The starting design was a 117-residue nanobody (VHH) directed at a DUF1963 domain-containing protein from Bradyrhizobium. In its model, CDR2 lay against an acidic loop of the target, while CDR3 ran alongside a strand and covered the neighbouring hydrophobic surface. All structures and binding effects described here were predicted computationally, and none was measured.

Target sequence: MTPLMERLLERLQTGWRPKADEIDMRFPQRAMARWEFWPSRHASRPHMLIAGWPVDDDGAWPQFTEQVLWIDEDLEWALCEDGFWWL

Starting nanobody sequence: QVQLVESGGGLVQAGGSLRLSCAASGITVSASTMAWYRQDPGKQRALVARITIRGRTKYDDSVKGRFTISRDNAKNTVHLQMNSLKPEDTAVYYCNAIGLYLALFYWGQGTQVTVSS

Structure prediction before any mutation:
């Protein structure tokens, strides 16, 4: 997790919420289409992933994010261990 | 301790209606994404309806126009109004809550819905 991501997560935990234009453009501009929540199947601890198709990926199989650290209140974006995703 | 308790399931004839309720404790419904999932024997749970913290809804295509998700923040409860029921709606229905931080998810025990022809 990068310092940029850590700062965002810390602010979110204070109750602050970004407007759409406050999302820092230094995040990779990744987007996930046809996504769904994917609960972890491992028994040791529940984890939430997101499964879907990255916008520039026309492959046959869905891709998975790493663990979701924060989900937007309207599900328009997520912060995951592998970075930021527009949803 | 988070608990989600479903009620309102049962046996109903095709064309009928049911209203499922999910009473939450240990988590605030107005501060959570709430959803209903269904599970068929031998299959993974599938999304039926979801309502976000800001009230945006999503429905599985098979239930659009027939099912409505809503919440009653004063009673800390979420509902699924199920109209025009069909035999293929027969399943166990689970209430689900997802928090913002770490996307921790919680499940209820499930309630059986059986639609007879």
């Amino acid at each position: 997790m990068t310092p940029l991501m850590e700062r965002l997560l810390e602010r979110l935990q204070t109750g602050w919420r970004p407007k759409a234009d406050e999302i820092d453009m230094r995040f990779p501009q990744r987007a996930m289409a046809r996504w769904e929540f994917w609960p972890s199947r491992h028994a040791s601890r529940p984890h939430m992933l997101i499964a879907g198709w990255p916008v520039d990926d026309d492959g046959a199989w869905p891709q998975f994010t790493e663990q979701v650290l924060w989900i937007d209140e309207d599900l328009e974006w997520a912060l995951c261990e592998d970075g930021f995703w527009w949803l | 301790q988070v608990q989600l308790v479903e009620s309102g399931g049962g046996l109903v004839q095709a064309g009928g209606s049911l209203r499922l309720s999910c009473a939450a404790s240990g988590i605030t419904v107005s501060a959570s994404t709430m959803a209903w999932y269904r599970q068929d024997p031998g299959k993974q749970r599938a999304l039926v309806a979801r309502i976000t913290i800001r009230g945006r809804t999503k429905y599985d295509d098979s239930v659009k126009g027939r099912f409505t998700i809503s919440r009653d923040n004063a009673k800390n409860t979420v509902h699924l109004q199920m109209n025009s029921l069909k035999p293929e709606d027969t399943a166990v229905y689970y209430c689900n809550a997802i928090g913002l931080y770490l996307a921790l998810f919680y499940w209820g025990q499930g309630t059986q819905v059986t639609v007879s022809s």

Numbering is sequential along each chain, with no antibody scheme applied. In CDR2, R54 and R56 formed salt bridges with target E73 and E76, and R50 and K58 both paired with target E36. In CDR3, L100 and L102 made backbone hydrogen bonds with target I71 and L69. Every substitution was made in the nanobody, on the current lead, which was initially this design.

The first variant combined R56F and I98N. R56 had bridged to target E76 and hydrogen-bonded to the D74 backbone, and I98 in CDR3 had rested against target F37. The predicted effect on binding was a large impairment. No reliable pose emerged. Losing a positive charge and a hydrophobic contact could each have contributed, but this variant could not separate them.

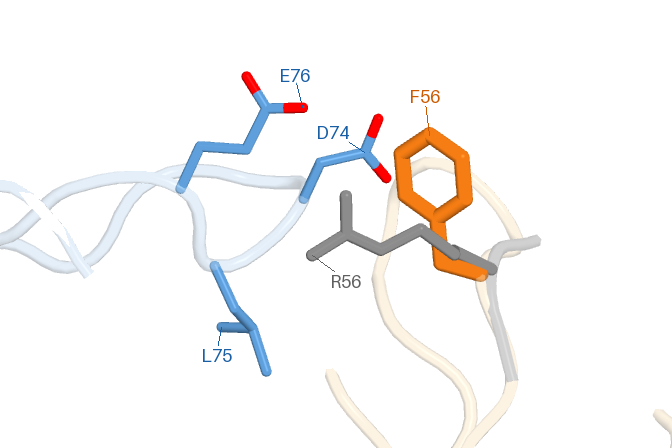
R56F, laid onto the earlier design's pose near target D74, L75 and E76, with the old side chain gray, the new one orange and target residues blue. These views use one predicted model apiece and draw its polar contacts as dashes; a bond that most other predictions lack is treated as absent in the text.

L100T replaced a CDR3 leucine that touched target W70, I71 and E73. It likely left complex formation about unaffected, and the current lead was retained. Threonine kept the W70 contact and the backbone bond to I71, suggesting that these mattered more than the reach of leucine. Nanobody R54 also came near the like-charged target R17.

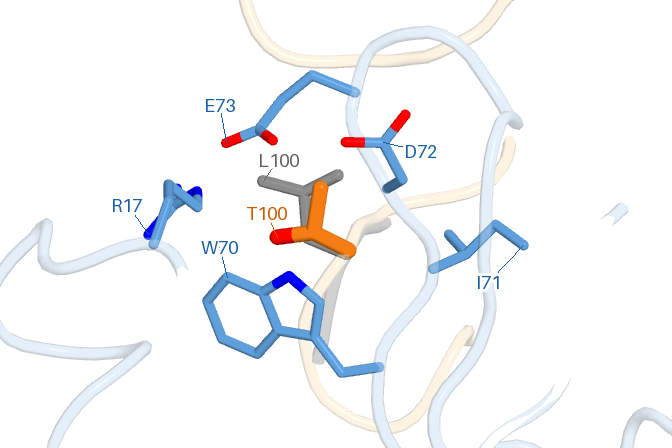
L100T with target R17, W70, I71 and E73.

I53K altered a CDR2 residue that lay against target E73 and shared a backbone hydrogen bond with it. With this substitution, binding was expected to weaken. Lysine gained a salt bridge to E73 but lost the backbone bond, and an exposed ion pair was probably poor compensation for that main-chain fit.

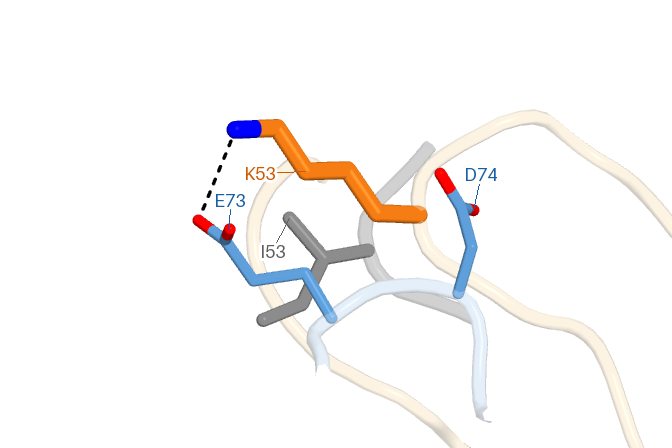
I53K beside target E73 and D74.

R54K changed the arginine that bridged to target E73 and touched D74. Predicted binding held steady, and the substitution was not adopted. Lysine contacted both residues without the salt bridge, while nanobody Y101 lost contact with target L9. That particular bridge appeared dispensable, at least while the positive charge remained.

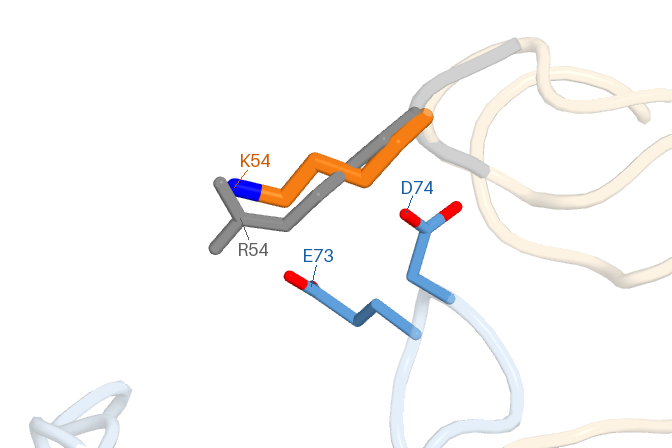
R54K beside target E73 and D74.

R56V, made alone, replaced the arginine bonded to target E76 and the D74 backbone. This variant was predicted to bind far more weakly than the current lead. Its placement on the target could not be established. A short, neutral side chain presumably lacked the reach and charge suited to the acidic loop.

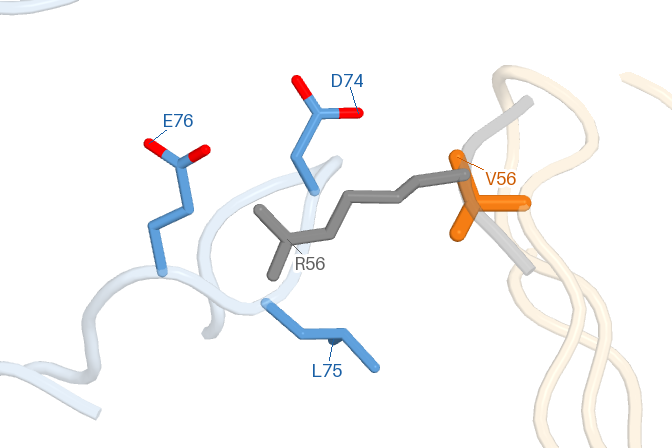
R56V near target D74, L75 and E76.

I98S put a small polar residue in place of the isoleucine against target F37. The probable result was a severe loss of affinity. Serine made no consistent target contact, and a new contact between nanobody L47 and target E36 did not offset this. The aromatic ring of F37 seemed to need a nonpolar partner.

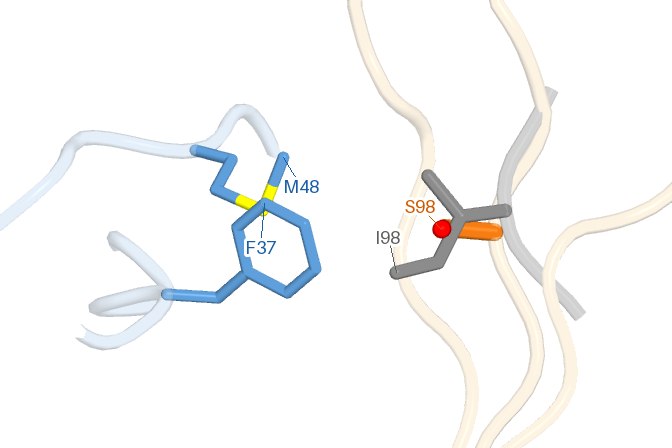
I98S near target F37 and M48.

R56K exchanged the arginine at target D74 and E76 for the other strongly basic residue. It likely favored complex formation, and the variant became the current lead. Lysine only grazed D74 and E76, so direct contacts did not explain the gain. Taken with the valine result, this suggested that a flexible positive charge near the loop mattered more than arginine's specific bonds.

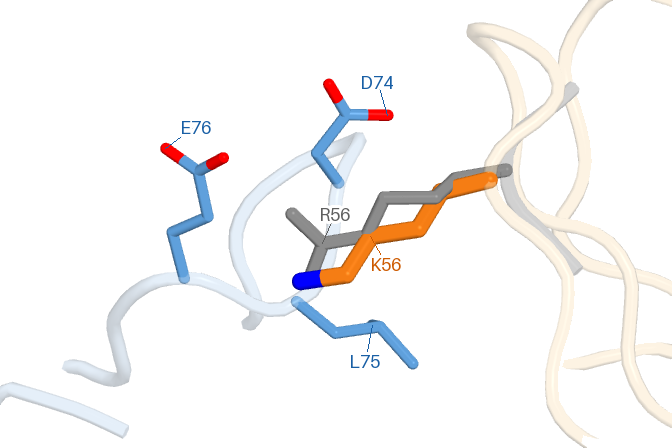
R56K near target D74, L75 and E76.

L102G removed a CDR3 side chain that lay against target L69, at a position also joined to L69 through the backbone. Binding was expected to weaken. The backbone bond survived, but the side-chain contact disappeared, as did that between nanobody A103 and target M48. Reduced packing may have been costly in this sequence context.

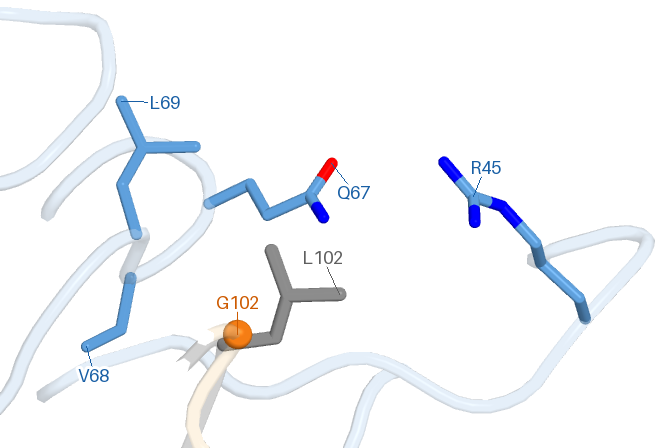
L102G alongside target Q67, V68 and L69.

Y101L was then combined with L102G. Y101 had touched target W70 and the helical residues L9 and Q13, and L102 had touched target L69. With the pair, modelled binding weakened. L101 kept Q13 and W70 but not L9, and G102 retained only its backbone bond. Because L102G alone had also been unfavorable, the effect of Y101L was unclear.

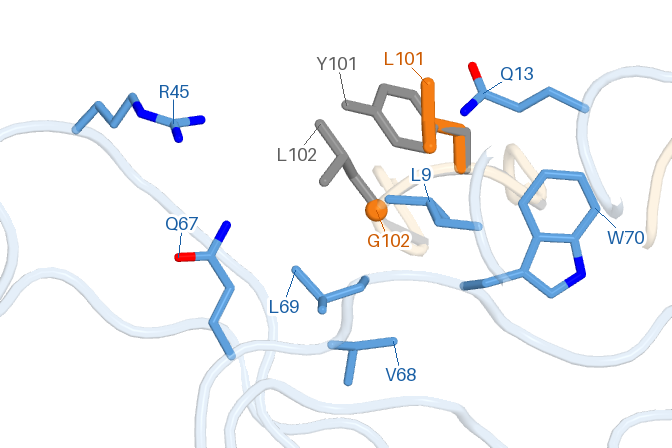
Y101L and L102G with target L9, Q13, L69 and W70.

Another variant paired I53V with L102G, changing the residues that touched and backbone-bonded to target E73 and L69, respectively. It was predicted to bind more strongly than the current lead, and both substitutions were carried forward. Valine preserved both interactions with E73, and glycine kept the bond to L69. Comparison with L102G alone pointed to I53V as the difference, although the contacts did not show why, and I53V was never tested by itself.

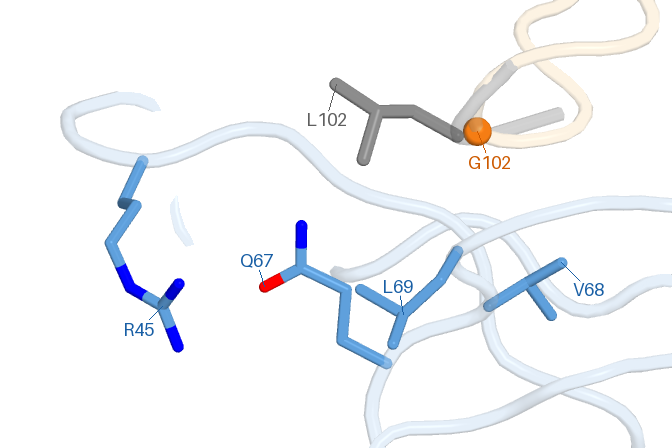
L102G alongside target V68 and L69 in the variant also carrying I53V.

T33V and L104P were introduced together. T33 in CDR1 had only brushed target E73 and L75, and L104 in CDR3 had rested on target H47. The outcome was a probable improvement in binding, and this variant became the current lead. V33 settled against L75, whereas P104 had no stable contact. Nanobody R50 and F105 gained target W35 and P39, respectively, while the lead's K56 salt bridge to target E76 and some CDR3 packing were lost. A nonpolar partner for L75 or a stiffer CDR3 might have helped, but neither was isolated.

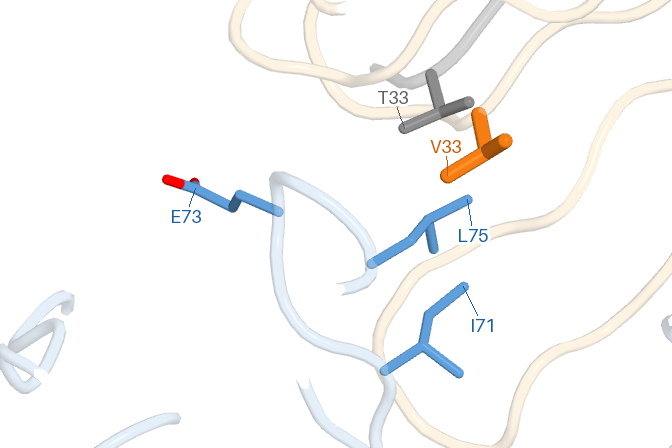
T33V near target I71, E73 and L75.

Y101S and F105L replaced two CDR3 aromatics, the first touching target Q13 and W70, the second target P39, H47 and M48. Together they likely disfavored complex formation. S101 retained only W70, and L105 contacted F37 and M48. Nanobody P104 reached target P46, but G102 lost its backbone bond to target L69 and A103 lost target M48 and V68. The rings may have helped to seat the whole loop.

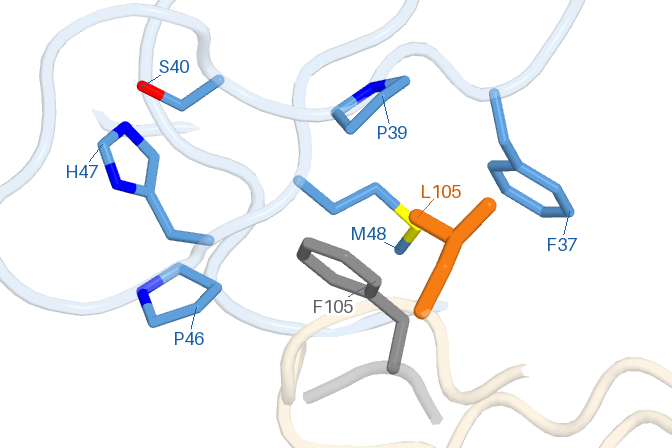
F105L among target F37, P39, H47 and M48.

R54H and K56Y changed two basic residues that both touched target D74, with R54 also bridging to it and contacting E73. Binding was expected to weaken. H54 hydrogen-bonded to D74 and Y56 still lay against it, but the salt bridge was gone, along with the bond from nanobody T52 to the target E73 backbone. Removing two positive charges beside an acidic loop was a plausible cause.

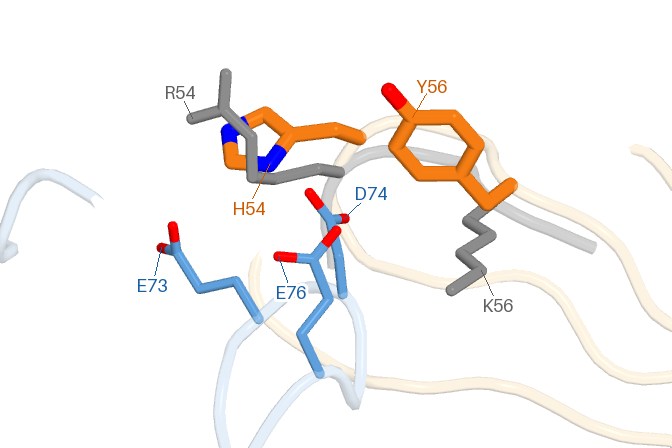
R54H and K56Y beside target E73, D74 and E76.

R54H was also combined with A103F, altering the arginine at target E73 and D74 and the alanine against target M48 and V68. Predicted binding weakened sharply. H54 hydrogen-bonded to E73 and D74, but F103 made only marginal contact with M48. Nanobody T52 again lost its bond to E73, and K56 left D74. The ring may have been too large for the alanine's site, although the histidine could have shared responsibility.

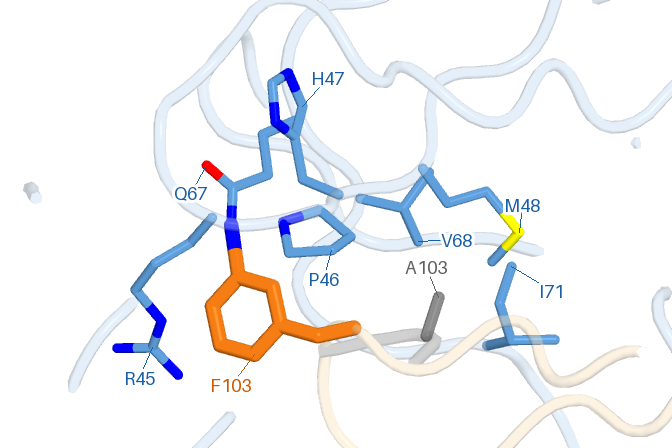
A103F near target H47, M48, V68 and I71.

A103V and F105Y enlarged the alanine at target M48 and V68 and added a hydroxyl to the ring at target P39, H47 and M48. The variant was computed to bind more weakly than the current lead. V103 additionally reached F37 and I71, while Y105 lost H47 and nanobody R50 lost target W35. Broader contact at position 103 thus did not ensure a better fit, possibly because the added bulk shifted the loop.

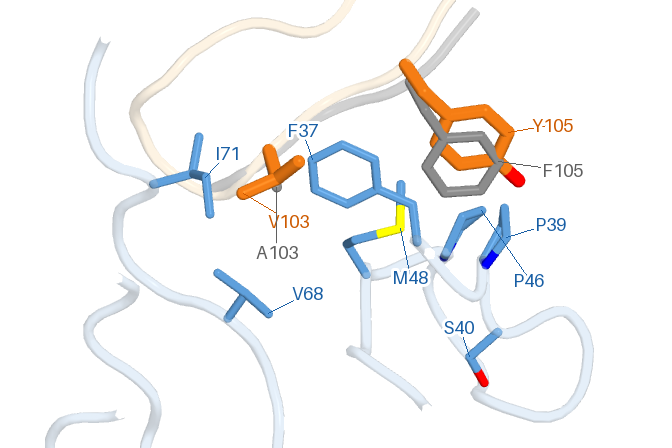
A103V and F105Y among target F37, P39, M48, V68 and I71.

T52V was paired with G99H. T52 in CDR2 had hydrogen-bonded to target D74 and the E73 backbone while touching D74 and L75, and G99 in CDR3 had just skimmed target I71. The result was a probable impairment of binding. V52 kept the packing but neither hydrogen bond, H99 remained peripheral, and several neighbouring contacts shifted. Since valine resembles threonine in shape, the missing hydroxyl was a reasonable, though unisolated, explanation.

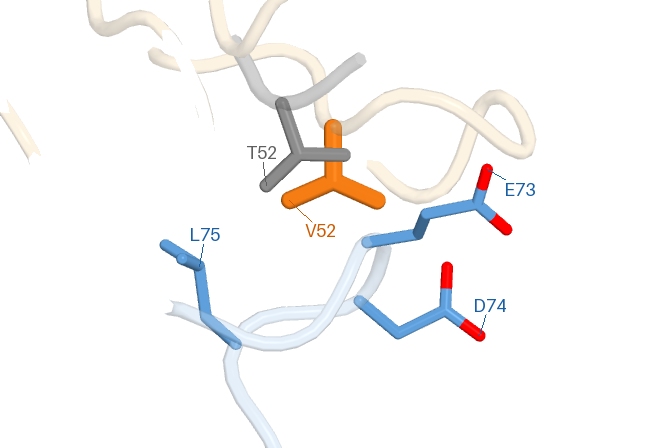
T52V against target E73, D74 and L75.

T52I and L100Y replaced the same hydrogen-bonding threonine and the leucine against target W70, I71 and E73. The pair likely disfavored complex formation strongly. I52 made neither hydrogen bond, and nanobody V53 lost its backbone bond to target E73. Y100 kept the backbone bond to I71 but no longer packed against it. Disruption of the CDR2 bonding network probably contributed, although the tyrosine's share was unknown.

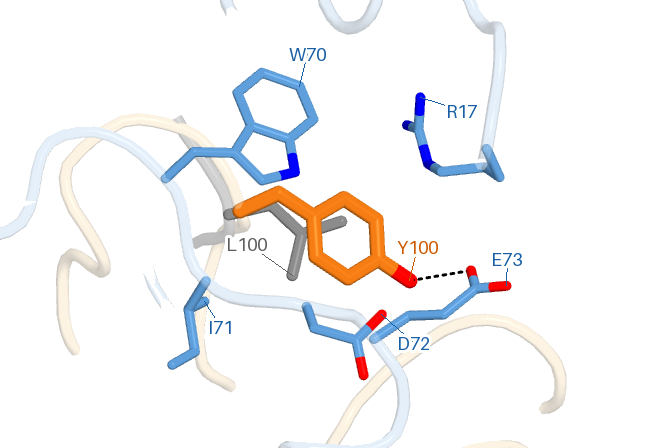
L100Y with target R17, W70, I71 and E73.

The best design overall carried T33V, I53V, R56K, L102G and L104P. It was predicted to bind far better than the starting design, with a confidently modelled interface.

Final nanobody sequence: QVQLVESGGGLVQAGGSLRLSCAASGITVSASVMAWYRQDPGKQRALVARITVRGKTKYDDSVKGRFTISRDNAKNTVHLQMNSLKPEDTAVYYCNAIGLYGAPFYWGQGTQVTVSS

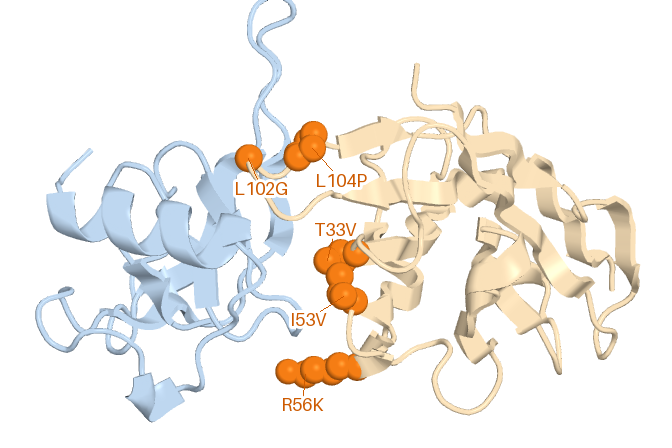
The final complex, with the target pale blue, the nanobody pale orange and side chains that differ from the start as orange spheres.

Overall, the predictions favored a binder that engaged two adjoining surfaces. At the target's acidic E73–E76 loop, they favored basic residues at nanobody positions 54 and 56, with lysine preferred at 56, a hydrogen-bonding threonine at 52, and a compact valine at 53 that kept the backbone bond to target E73. Nanobody R50 paired with target E36, and V33 covered target L75. On the strands, they favored backbone bonds from nanobody positions 100 and 102 to target I71 and L69, a hydrophobic residue at 98 against target F37, and a small alanine at 103 against target M48 and V68. The preferred designs also kept nanobody Y101 on target Q13 and W70, and F105 on target P39, H47 and M48.

The clearest changes to avoid, each predicted to be harmful by itself, were valine at nanobody position 56, serine at 98 and lysine at 53. Glycine at 102 was favorable only alongside I53V. Variants that removed the hydroxyl at 52, the charge at 54 or the aromatic rings at 101 and 105, or that enlarged 103, were also disfavored, although that evidence came only from paired substitutions.